# Designing a minibinder against mouse link protein 3

An arginine sits at the start of a short strand on this target, followed by a histidine and another arginine. Its side chain offers both a positively charged tip and a long stem that other residues can lie against. It belongs to the Ig-like V-type domain of mouse hyaluronan and proteoglycan link protein 3.

Target sequence: KLVVETTEESLFSHQGASVTLPCHYHYEPALASPRHVRVKWWKLSENGAPEQDVLVVIGQRHRSFGDYQGRVQLRQDKQQEVSLELRDLRLEDSGRYRCEVIDGLEDESGLVELELR

The starting point was a helical minibinder of 93 residues: MESKKEERRRRKREEIEELIEKAKKMEEEFEKNKLSPEELKELFEEYDEIIIQLLEILEDDDVEDEDGELDNILDEMETFARKIRLKLKKLLQ

Folding the sequences together gives this model.
């Protein structure tokens, strides 16, 4: 069973900084060999604003969207880490983000809240 | 006259177009029919394989993606694949 882990605590930052939105996945029970997953990050709809795609990673291909172009990448410093690095933070970046991990028919997601002050 | 490099690019572009057309037919099948869980699983697996094949072709340096059109198509296909996955999950619960 695929499991996605994020943080329950809101992340706080400020305009112009960089932040890492944590996301890790694992399997219960653990798999004998590693699997390759597809990853999607998006910002949830809030206060009438529509959902915004942020980053999609499939294989070696990655694609960022809209105002996030040039400011995002996956952080994969550890096995099964698919955290989002977001640079040059803007006040508009505040909100809820979803990390979706996809492995064939299985997909799971977690939520990360970001607040710029 | 086409060079050998341009001939390879043309064949790859044709392969991409064929895969996209196949995916469109499968999207229509999903939308028009009341598929069983087994039929949905088979449809998803075939559709997902098309996405993987397109990704493999696009990793080849001989293929150019003018104006990000193929990237847009792949994003739309991944979104559609998610729709299929969600429906299958509901039917299997």
């Amino acid at each position: 069973k695929l499991v996605v882990e994020t943080t329950e605590e809101s992340l706080f930052s400020h305009q112009g900084a960089s932040v890492t939105l944590p996301c890790h996945y694992h399997y219960e029970p653990a798999l004998a060999s590693p699997r390759h997953v597809r990853v999607k990050w998006w910002k949830l709809s809030e206060n009438g604003a529509p959902e915004q795609d942020v980053l999609v990673v499939i294989g070696q291909r990655h694609r960022s969207f809209g105002d996030y172009q040039g400011r995002v990448q996956l952080r994969q410093d550890k096995q099964q880490e698919v955290s989002l690095e977001l640079r040059d933070l803007r006040l508009e970046d505040s909100g809820r983000y979803r990390c979706e991990v996809i492995d064939g028919l299985e997909d799971e997601s977690g939520l990360v809240e970001l607040e710029l002050r | 006259m086409e060079s050998k490099k341009e001939e390879r690019r043309r064949r790859k572009r044709e392969e991409i177009e064929e895969l996209i057309e196949k995916a469109k037919k499968m999207e229509e099948e999903f939308e028009k029919n009341k598929l069983s869980p087994e039929e949905l699983k088979e449809l998803f697996e075939e559709y997902d394989e098309i996405i993987i094949q397109l990704l493999e072709i696009l990793e080849d340096d001989d293929v150019e993606d003018e104006d990000g059109e193929l990237d847009n198509i792949l994003d739309e296909m991944e979104t559609f694949a998610r729709k299929i996955r969600l429906k299958l999950k509901k039917l299997l619960q």

Every structure and effect on binding here was computed, and none was measured. Each mutant was compared with the reference, meaning the best design up to that point, and all edits were to the binder. The first reference was the starting design, which the prediction could not place reliably on the target.

## 1. N72E and E78D

On this prediction, N72E with E78D would make binding no different. The edits added a negative charge to helix 3 and shortened an existing acidic side chain there. The mutant's placement was as uncertain as the start's, leaving no contacts to interpret, and the reference stayed.

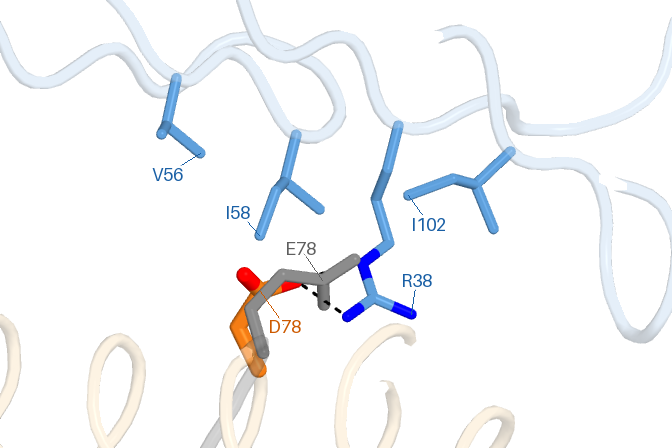
E78D near target Arg38, Val56, Ile58 and Ile102, with the old side chain gray, the new one orange and target residues blue, as in all the close-ups. Dashes in these pictures mark polar contacts in a single prediction; the text follows the consensus of the predictions, so the two can differ.

## 2. R85Y and K89L

R85Y with K89L was a probable impairment, and was dropped. Two positive side chains on helix 3 became an aromatic and an aliphatic one. Neither design docked convincingly, so contacts could not explain the decline.

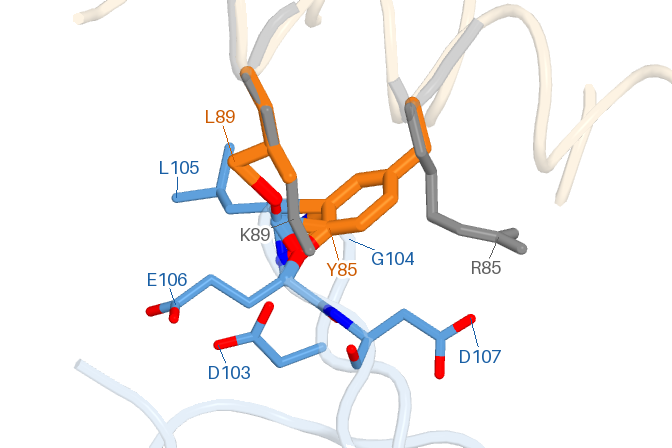
R85Y and K89L beside target residues Asp103 to Asp107, with the old binder laid onto the new pose.

## 3. L88I

For the L88I mutant, the predicted affinity improved, making it the reference. The binder now had a credible pose, with Ile88 on helix 3 grazing Leu105 in a target loop. Isoleucine branches closer to the backbone than leucine and may have suited that hydrophobic neighbor better, though so light a touch hardly explains the gain.

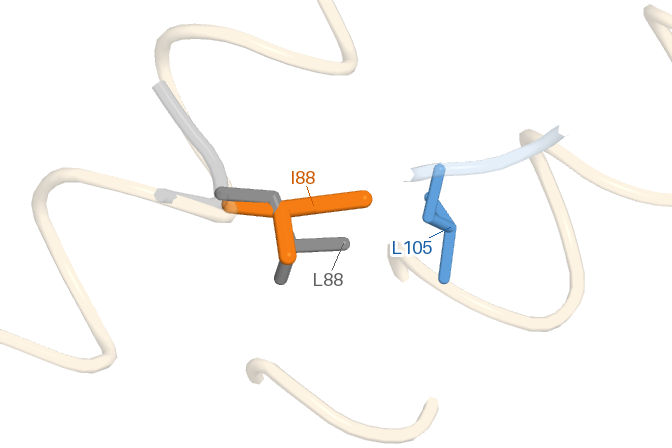
L88I beside target Leu105.

## 4. L58F

Under L58F, the modelled affinity did not move appreciably. On helix 2, Leu58 had only brushed target Arg61, whereas the phenylalanine rested against it, as aromatic rings often do with arginine. Meanwhile, binder Lys89 lost a hydrogen bond to the backbone of target Asp107. The changes may have cancelled out, and the edit was set aside.

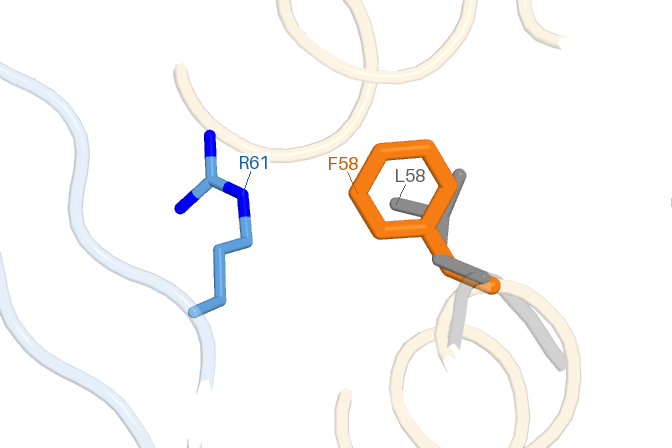
L58F beside target Arg61.

## 5. L55M and L74I

As for L55M with L74I, the binder was predicted to bind about as well as before. Leu55 on helix 2 had touched target Ile58 and Arg61, while methionine kept only the Ile58 contact. Position 74 on helix 3 skimmed Arg61 with either side chain. These conservative hydrophobic swaps were not kept.

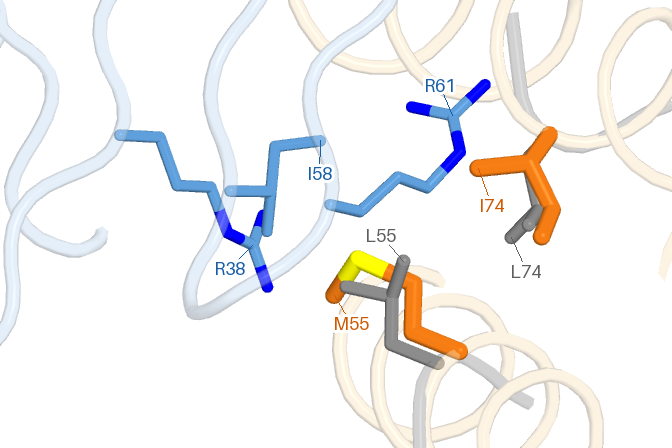
L55M and L74I near target Arg38, Ile58 and Arg61.

## 6. L55S

Introducing L55S increased the binder's predicted affinity, and this mutant became the reference. Serine still lay against target Ile58 and Arg61, and binder Glu59 gained a hydrogen bond to the Arg61 backbone. The smaller side chain may have let helix 2 settle closer. That came with losses on helix 3, where Arg85 left target Ile102 and Lys89 lost its hydrogen bond to the backbone of target Asp107.

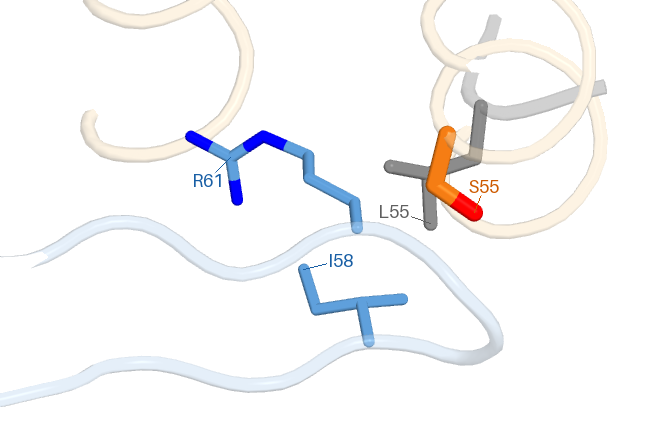
L55S beside target Ile58 and Arg61.

## 7. D71N and K89E

On this prediction, D71N with K89E would make binding far weaker, so both were discarded. Binder Asp71 had formed a salt bridge with target Arg61, leaned on Arg63 and hydrogen-bonded to both through its backbone. Further along helix 3, Lys89 had paired with target Asp107. Neutralizing one charge and reversing the other left no dependable pose, plausibly because the helix lost an anchor toward each end.

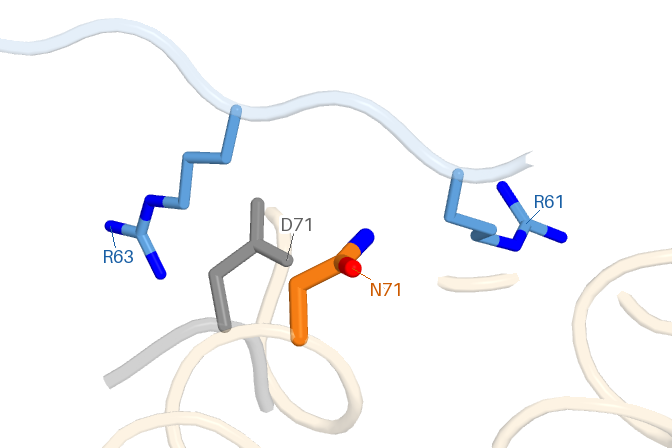
D71N beside target Arg61 and Arg63.

## 8. D48N and D61G

D48N with D61G was a probable impairment, and the reference stood. On helix 2, Asp48's salt bridge with target Arg38 became a hydrogen bond, while binder Lys41 picked up a contact with target Leu105. Binder position 61, in a loop, had no lasting target contact before or after. The lost charge or a floppier glycine loop could have been responsible.

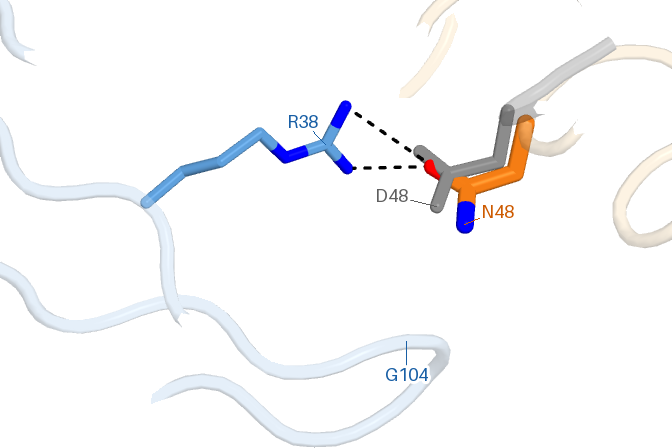
D48N near target Arg38 and Gly104.

## 9. K89E

For K89E alone, the computed affinity declined, and the lysine was retained. The edit replaced the salt-bridge partner of target Asp107 with a like charge, and the pose became uncertain. Repulsion was a likely cause. The drop was smaller than in mutant 7, suggesting that D71N had added to the damage there.

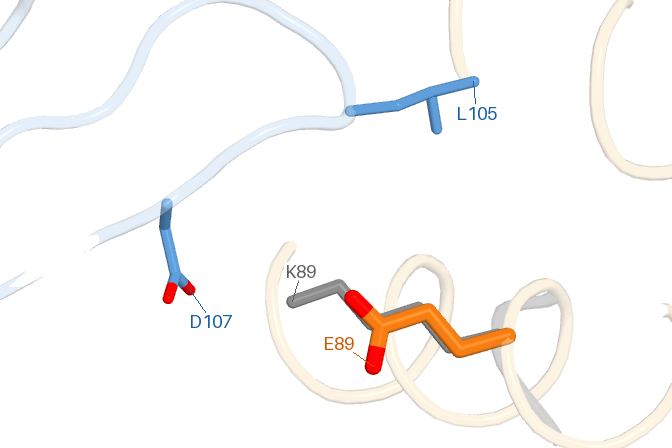
K89E near target Leu105 and Asp107.

## 10. I52N and L58F

Under I52N with L58F, the predicted affinity moved upward, and both were carried forward. Ile52 on helix 2 had scarcely reached target Arg38, but asparagine hydrogen-bonded to it. Binder Phe58 kept the leucine's packing against target Arg61 and added a hydrogen bond through its own backbone.

Target Arg38 also gained a backbone hydrogen bond from binder Asp48 and packing from Ile51, though it lost packing from Glu78. Binder Ser55 slipped off target Ile58. Since L58F had been neutral earlier, the gain could have come from Asn52, the pairing or the new Ser55 background.

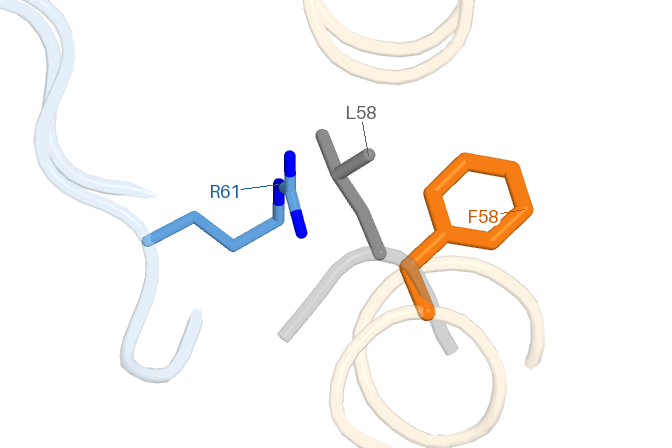
L58F beside target Arg61.

## 11. D48N

As for D48N alone, the binder was expected to bind about as well as before, and Asp48 stayed. Asparagine kept the backbone hydrogen bond to target Arg38 and replaced the salt bridge with another hydrogen bond. A neutral polar partner apparently sufficed here. That cast some suspicion on D61G in mutant 8, although the reference had since changed.

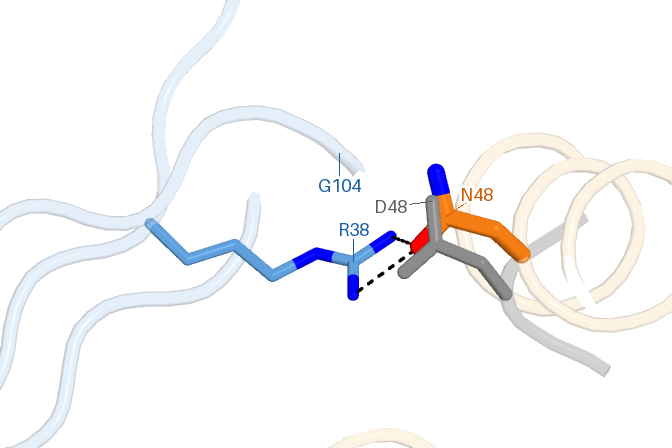
D48N near target Arg38 and Gly104.

## 12. D48L and E59D

Introducing D48L with E59D sharply decreased the predicted affinity, and the pair was rejected. The binder could no longer be placed with confidence. Glu59 on helix 2 had rested on target Gln60, and aspartate merely shortened it. Leucine at 48 could offer target Arg38 neither a charge nor a side-chain hydrogen bond, making it the likelier culprit.

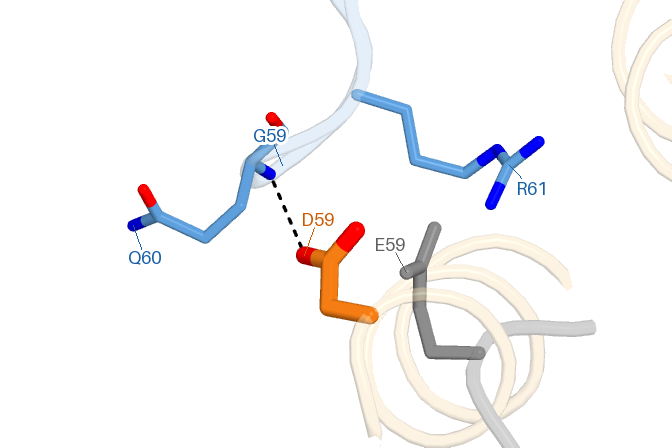
E59D near target Gly59, Gln60 and Arg61.

## 13. R85P

On this prediction, R85P would make binding much weaker, and it was not kept. Binder Arg85 had lain against target Leu105 and formed a salt bridge with Asp107. Proline lacks that reach and charge, and probably distorted helix 3 as well. No reliable pose remained.

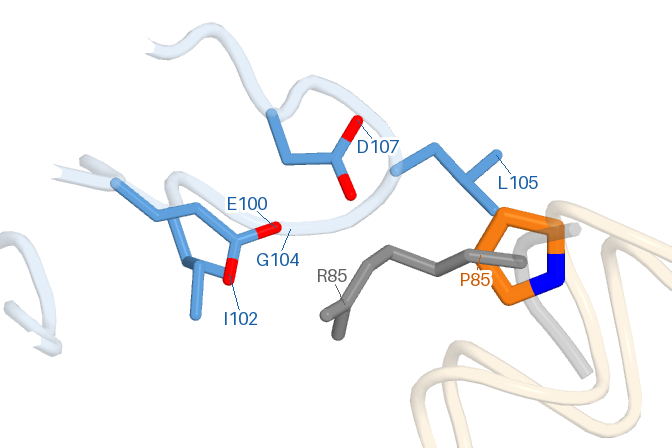
R85P near target Glu100, Ile102, Gly104, Leu105 and Asp107, with the mutant laid onto the earlier design's pose.

## 14. F58W and R85Y

F58W with R85Y was a probable impairment, and a large one. The mutant had no trustworthy pose and was discarded. Tryptophan may have been too bulky where binder Phe58 had fitted against target Arg61. Tyrosine suits a helix better than proline, but it too gave up Arg85's charge pairing with target Asp107. Either edit could have done the harm.

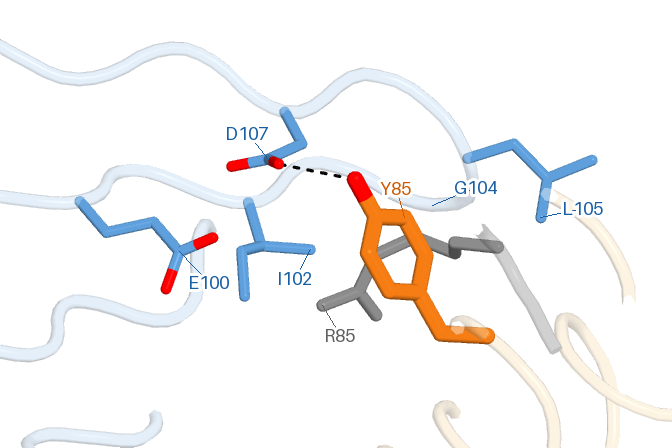
R85Y near target Glu100, Ile102, Gly104, Leu105 and Asp107.

## 15. E59D and R82D

For the E59D and R82D mutant, the modelled affinity improved, and it became the reference. Binder Asp59 stayed against target Gln60 and added a hydrogen bond to its backbone. On helix 3, reversing the charge at 82 traded a salt bridge with target Glu100 for one with Lys40, despite bringing an acid close to Glu100 and Asp107.

Binder Ser55 returned to target Ile58, Asp71 gained a backbone hydrogen bond to target Arg63, and Glu78 settled against target Lys40. Binder Arg85 lost its bridge to Asp107. Neither edit could be credited alone, but the tolerance of E59D pointed further toward D48L as the problem in mutant 12.

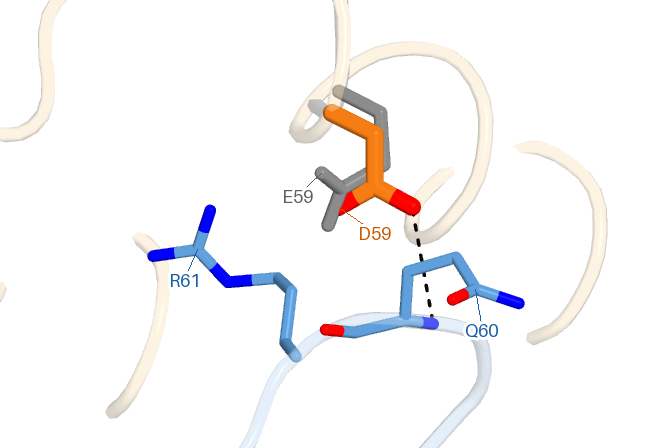
E59D beside target Gln60 and Arg61.

## 16. D59S and D75F

Under D59S with D75F, the computed affinity moved upward, and both edits were kept. Binder Ser59 gave up the hydrogen bond to target Gln60 and only brushed Gln60 and Arg61. On helix 3, Asp75 had touched and salt-bridged target Arg63, whereas phenylalanine spread across Val56, Ile58, Arg61, His62 and Arg63.

Binder Ile51 and Leu74 also closed onto target Ile58, and Leu74 onto Arg61. Binder Asp48's backbone and Asn52 lost their hydrogen bonds to target Arg38, and binder Asp65 lost a salt bridge with Arg61. Burying hydrophobic surface plausibly outweighed these polar losses, though Phe75 was never tested alone.

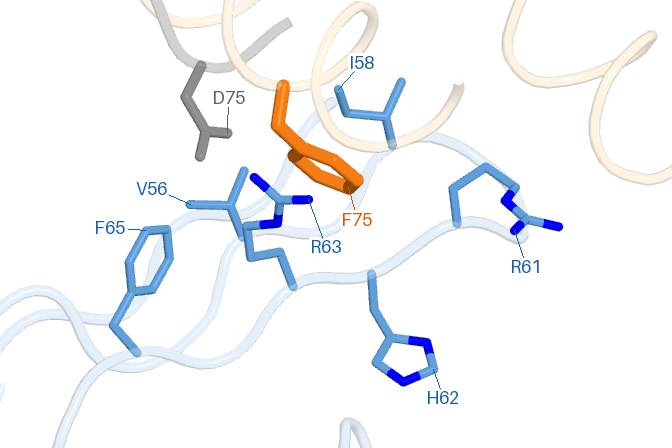
D75F among target Val56, Ile58, Arg61, His62, Arg63 and Phe65.

## 17. D48S and D71Q

As for D48S with D71Q, the binder was predicted to bind far worse, leaving the reference unchanged. Binder Ser48 had no persistent target contact, and Gln71 touched target Arg61 without a charge to pair with it. With the salt bridges to Arg38 and Arg61 gone, binder Ile51, Ser55 and Leu74 all came off target Ile58. The bridges may have held that packing in place.

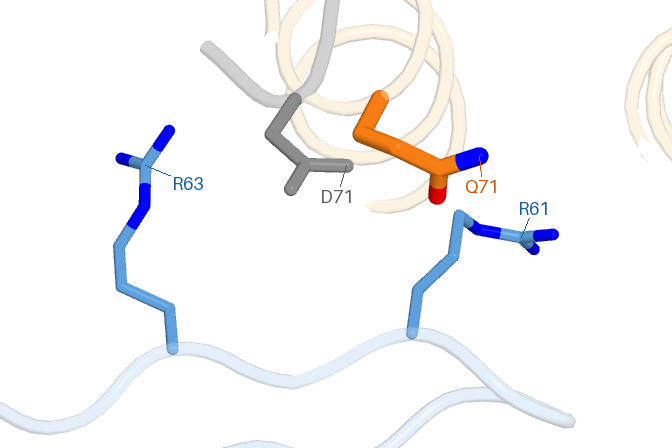
D71Q near target Arg61 and Arg63.

## 18. D71E

Introducing D71E decreased the predicted affinity, so Asp71 remained. Glutamate preserved the salt bridge with target Arg61 and even packed against it. However, binder Ile51 and Ser55 left target Ile58, and Glu78 lost its packing on target Lys40. The extra methylene probably shifted the binder, suggesting that length mattered as well as charge.

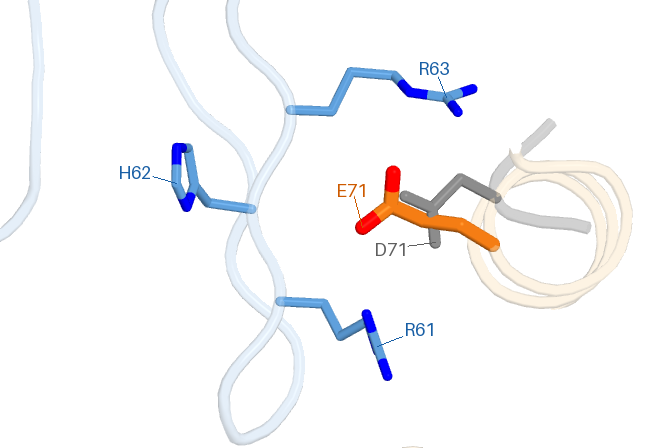
D71E near target Arg61, His62 and Arg63.

## 19. S59D and T79V

On this prediction, S59D with T79V would make binding weaker, and neither was kept. Binder Asp59 regained its packing and hydrogen bond with target Gln60 and added a salt bridge with Arg61. Position 79 on helix 3 had no consistent target contact either way.

Yet binder Ile51 and Ser55 again left target Ile58, Glu78 left target Val56, and Arg85 came near the like-charged target Lys40. The added polar contacts may have come at the expense of packing, although an indirect effect of Val79 could not be excluded.

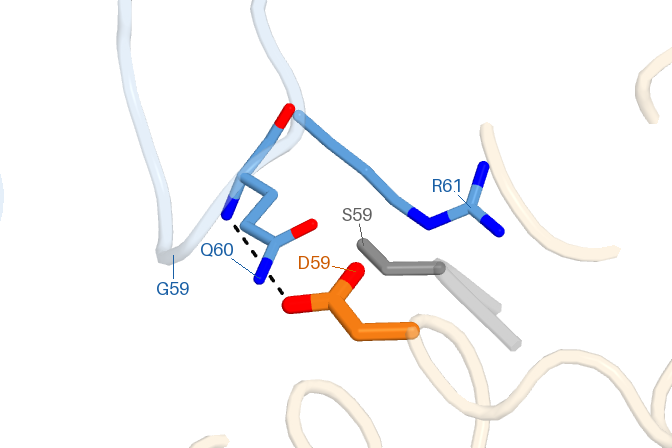
S59D near target Gly59, Gln60 and Arg61.

## What this target wants from a binder

The best design was mutant 16, which was predicted to bind far better than the start and had a confidently modelled interface. Its net edits were I52N, L55S, L58F, E59S, D75F, R82D and L88I.

Final sequence: MESKKEERRRRKREEIEELIEKAKKMEEEFEKNKLSPEELKELFEEYDEIINQLSEIFSDDDVEDEDGELDNILFEMETFADKIRLKIKKLLQ

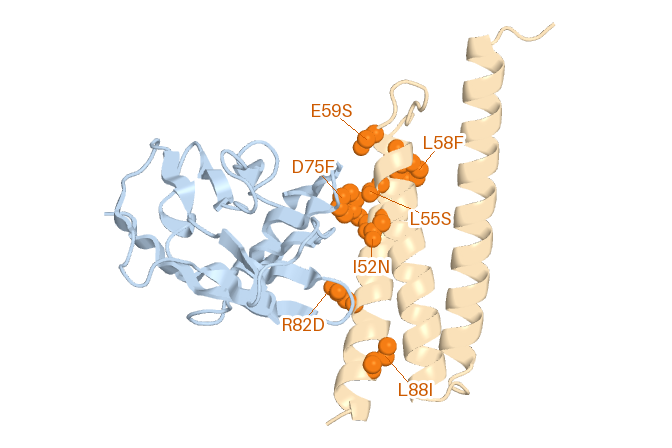
The final complex, with the target pale blue, the binder pale orange and the side chains that differ from the start shown as orange spheres.

The predictions favor a hydrophobic center over target Val56, Ile58 and the stem of Arg61. Binder Phe75 spanned this patch, with Ile51 and Leu74 alongside, a small serine at 55, and Phe58 against Arg61. The last three mutants all lost packing on target Ile58, and all were predicted to bind worse.

Around that center, they favor acidic or polar partners for the target's positive charges. Binder Asp71 paired with Arg61, where the longer glutamate did less well, and Asn72 hydrogen-bonded to Arg63. Glu78 and Asp82 each bridged target Arg38 and Lys40. Position 48 faced Arg38 and accepted aspartate or, in one background, asparagine.

At the target's Gly104 and Leu105 loop, they favor hydrophobic cover, supplied by binder Phe44 and Ile88. Long positive side chains suited the adjoining strand, where binder Arg85 lay across target Ile102 and Leu105 and, in the final model, joined Lys89 in pairing with Asp107.

The predictions argue against an acid at binder position 89, proline at 85 and glutamate at 71. Less certainly, because they came in pairs, they also disfavor leucine or serine at 48, neutral amides at 71, tyrosine at 85 and tryptophan at 58. An extra salt bridge is unlikely to be worthwhile if it costs the packing on target Ile58.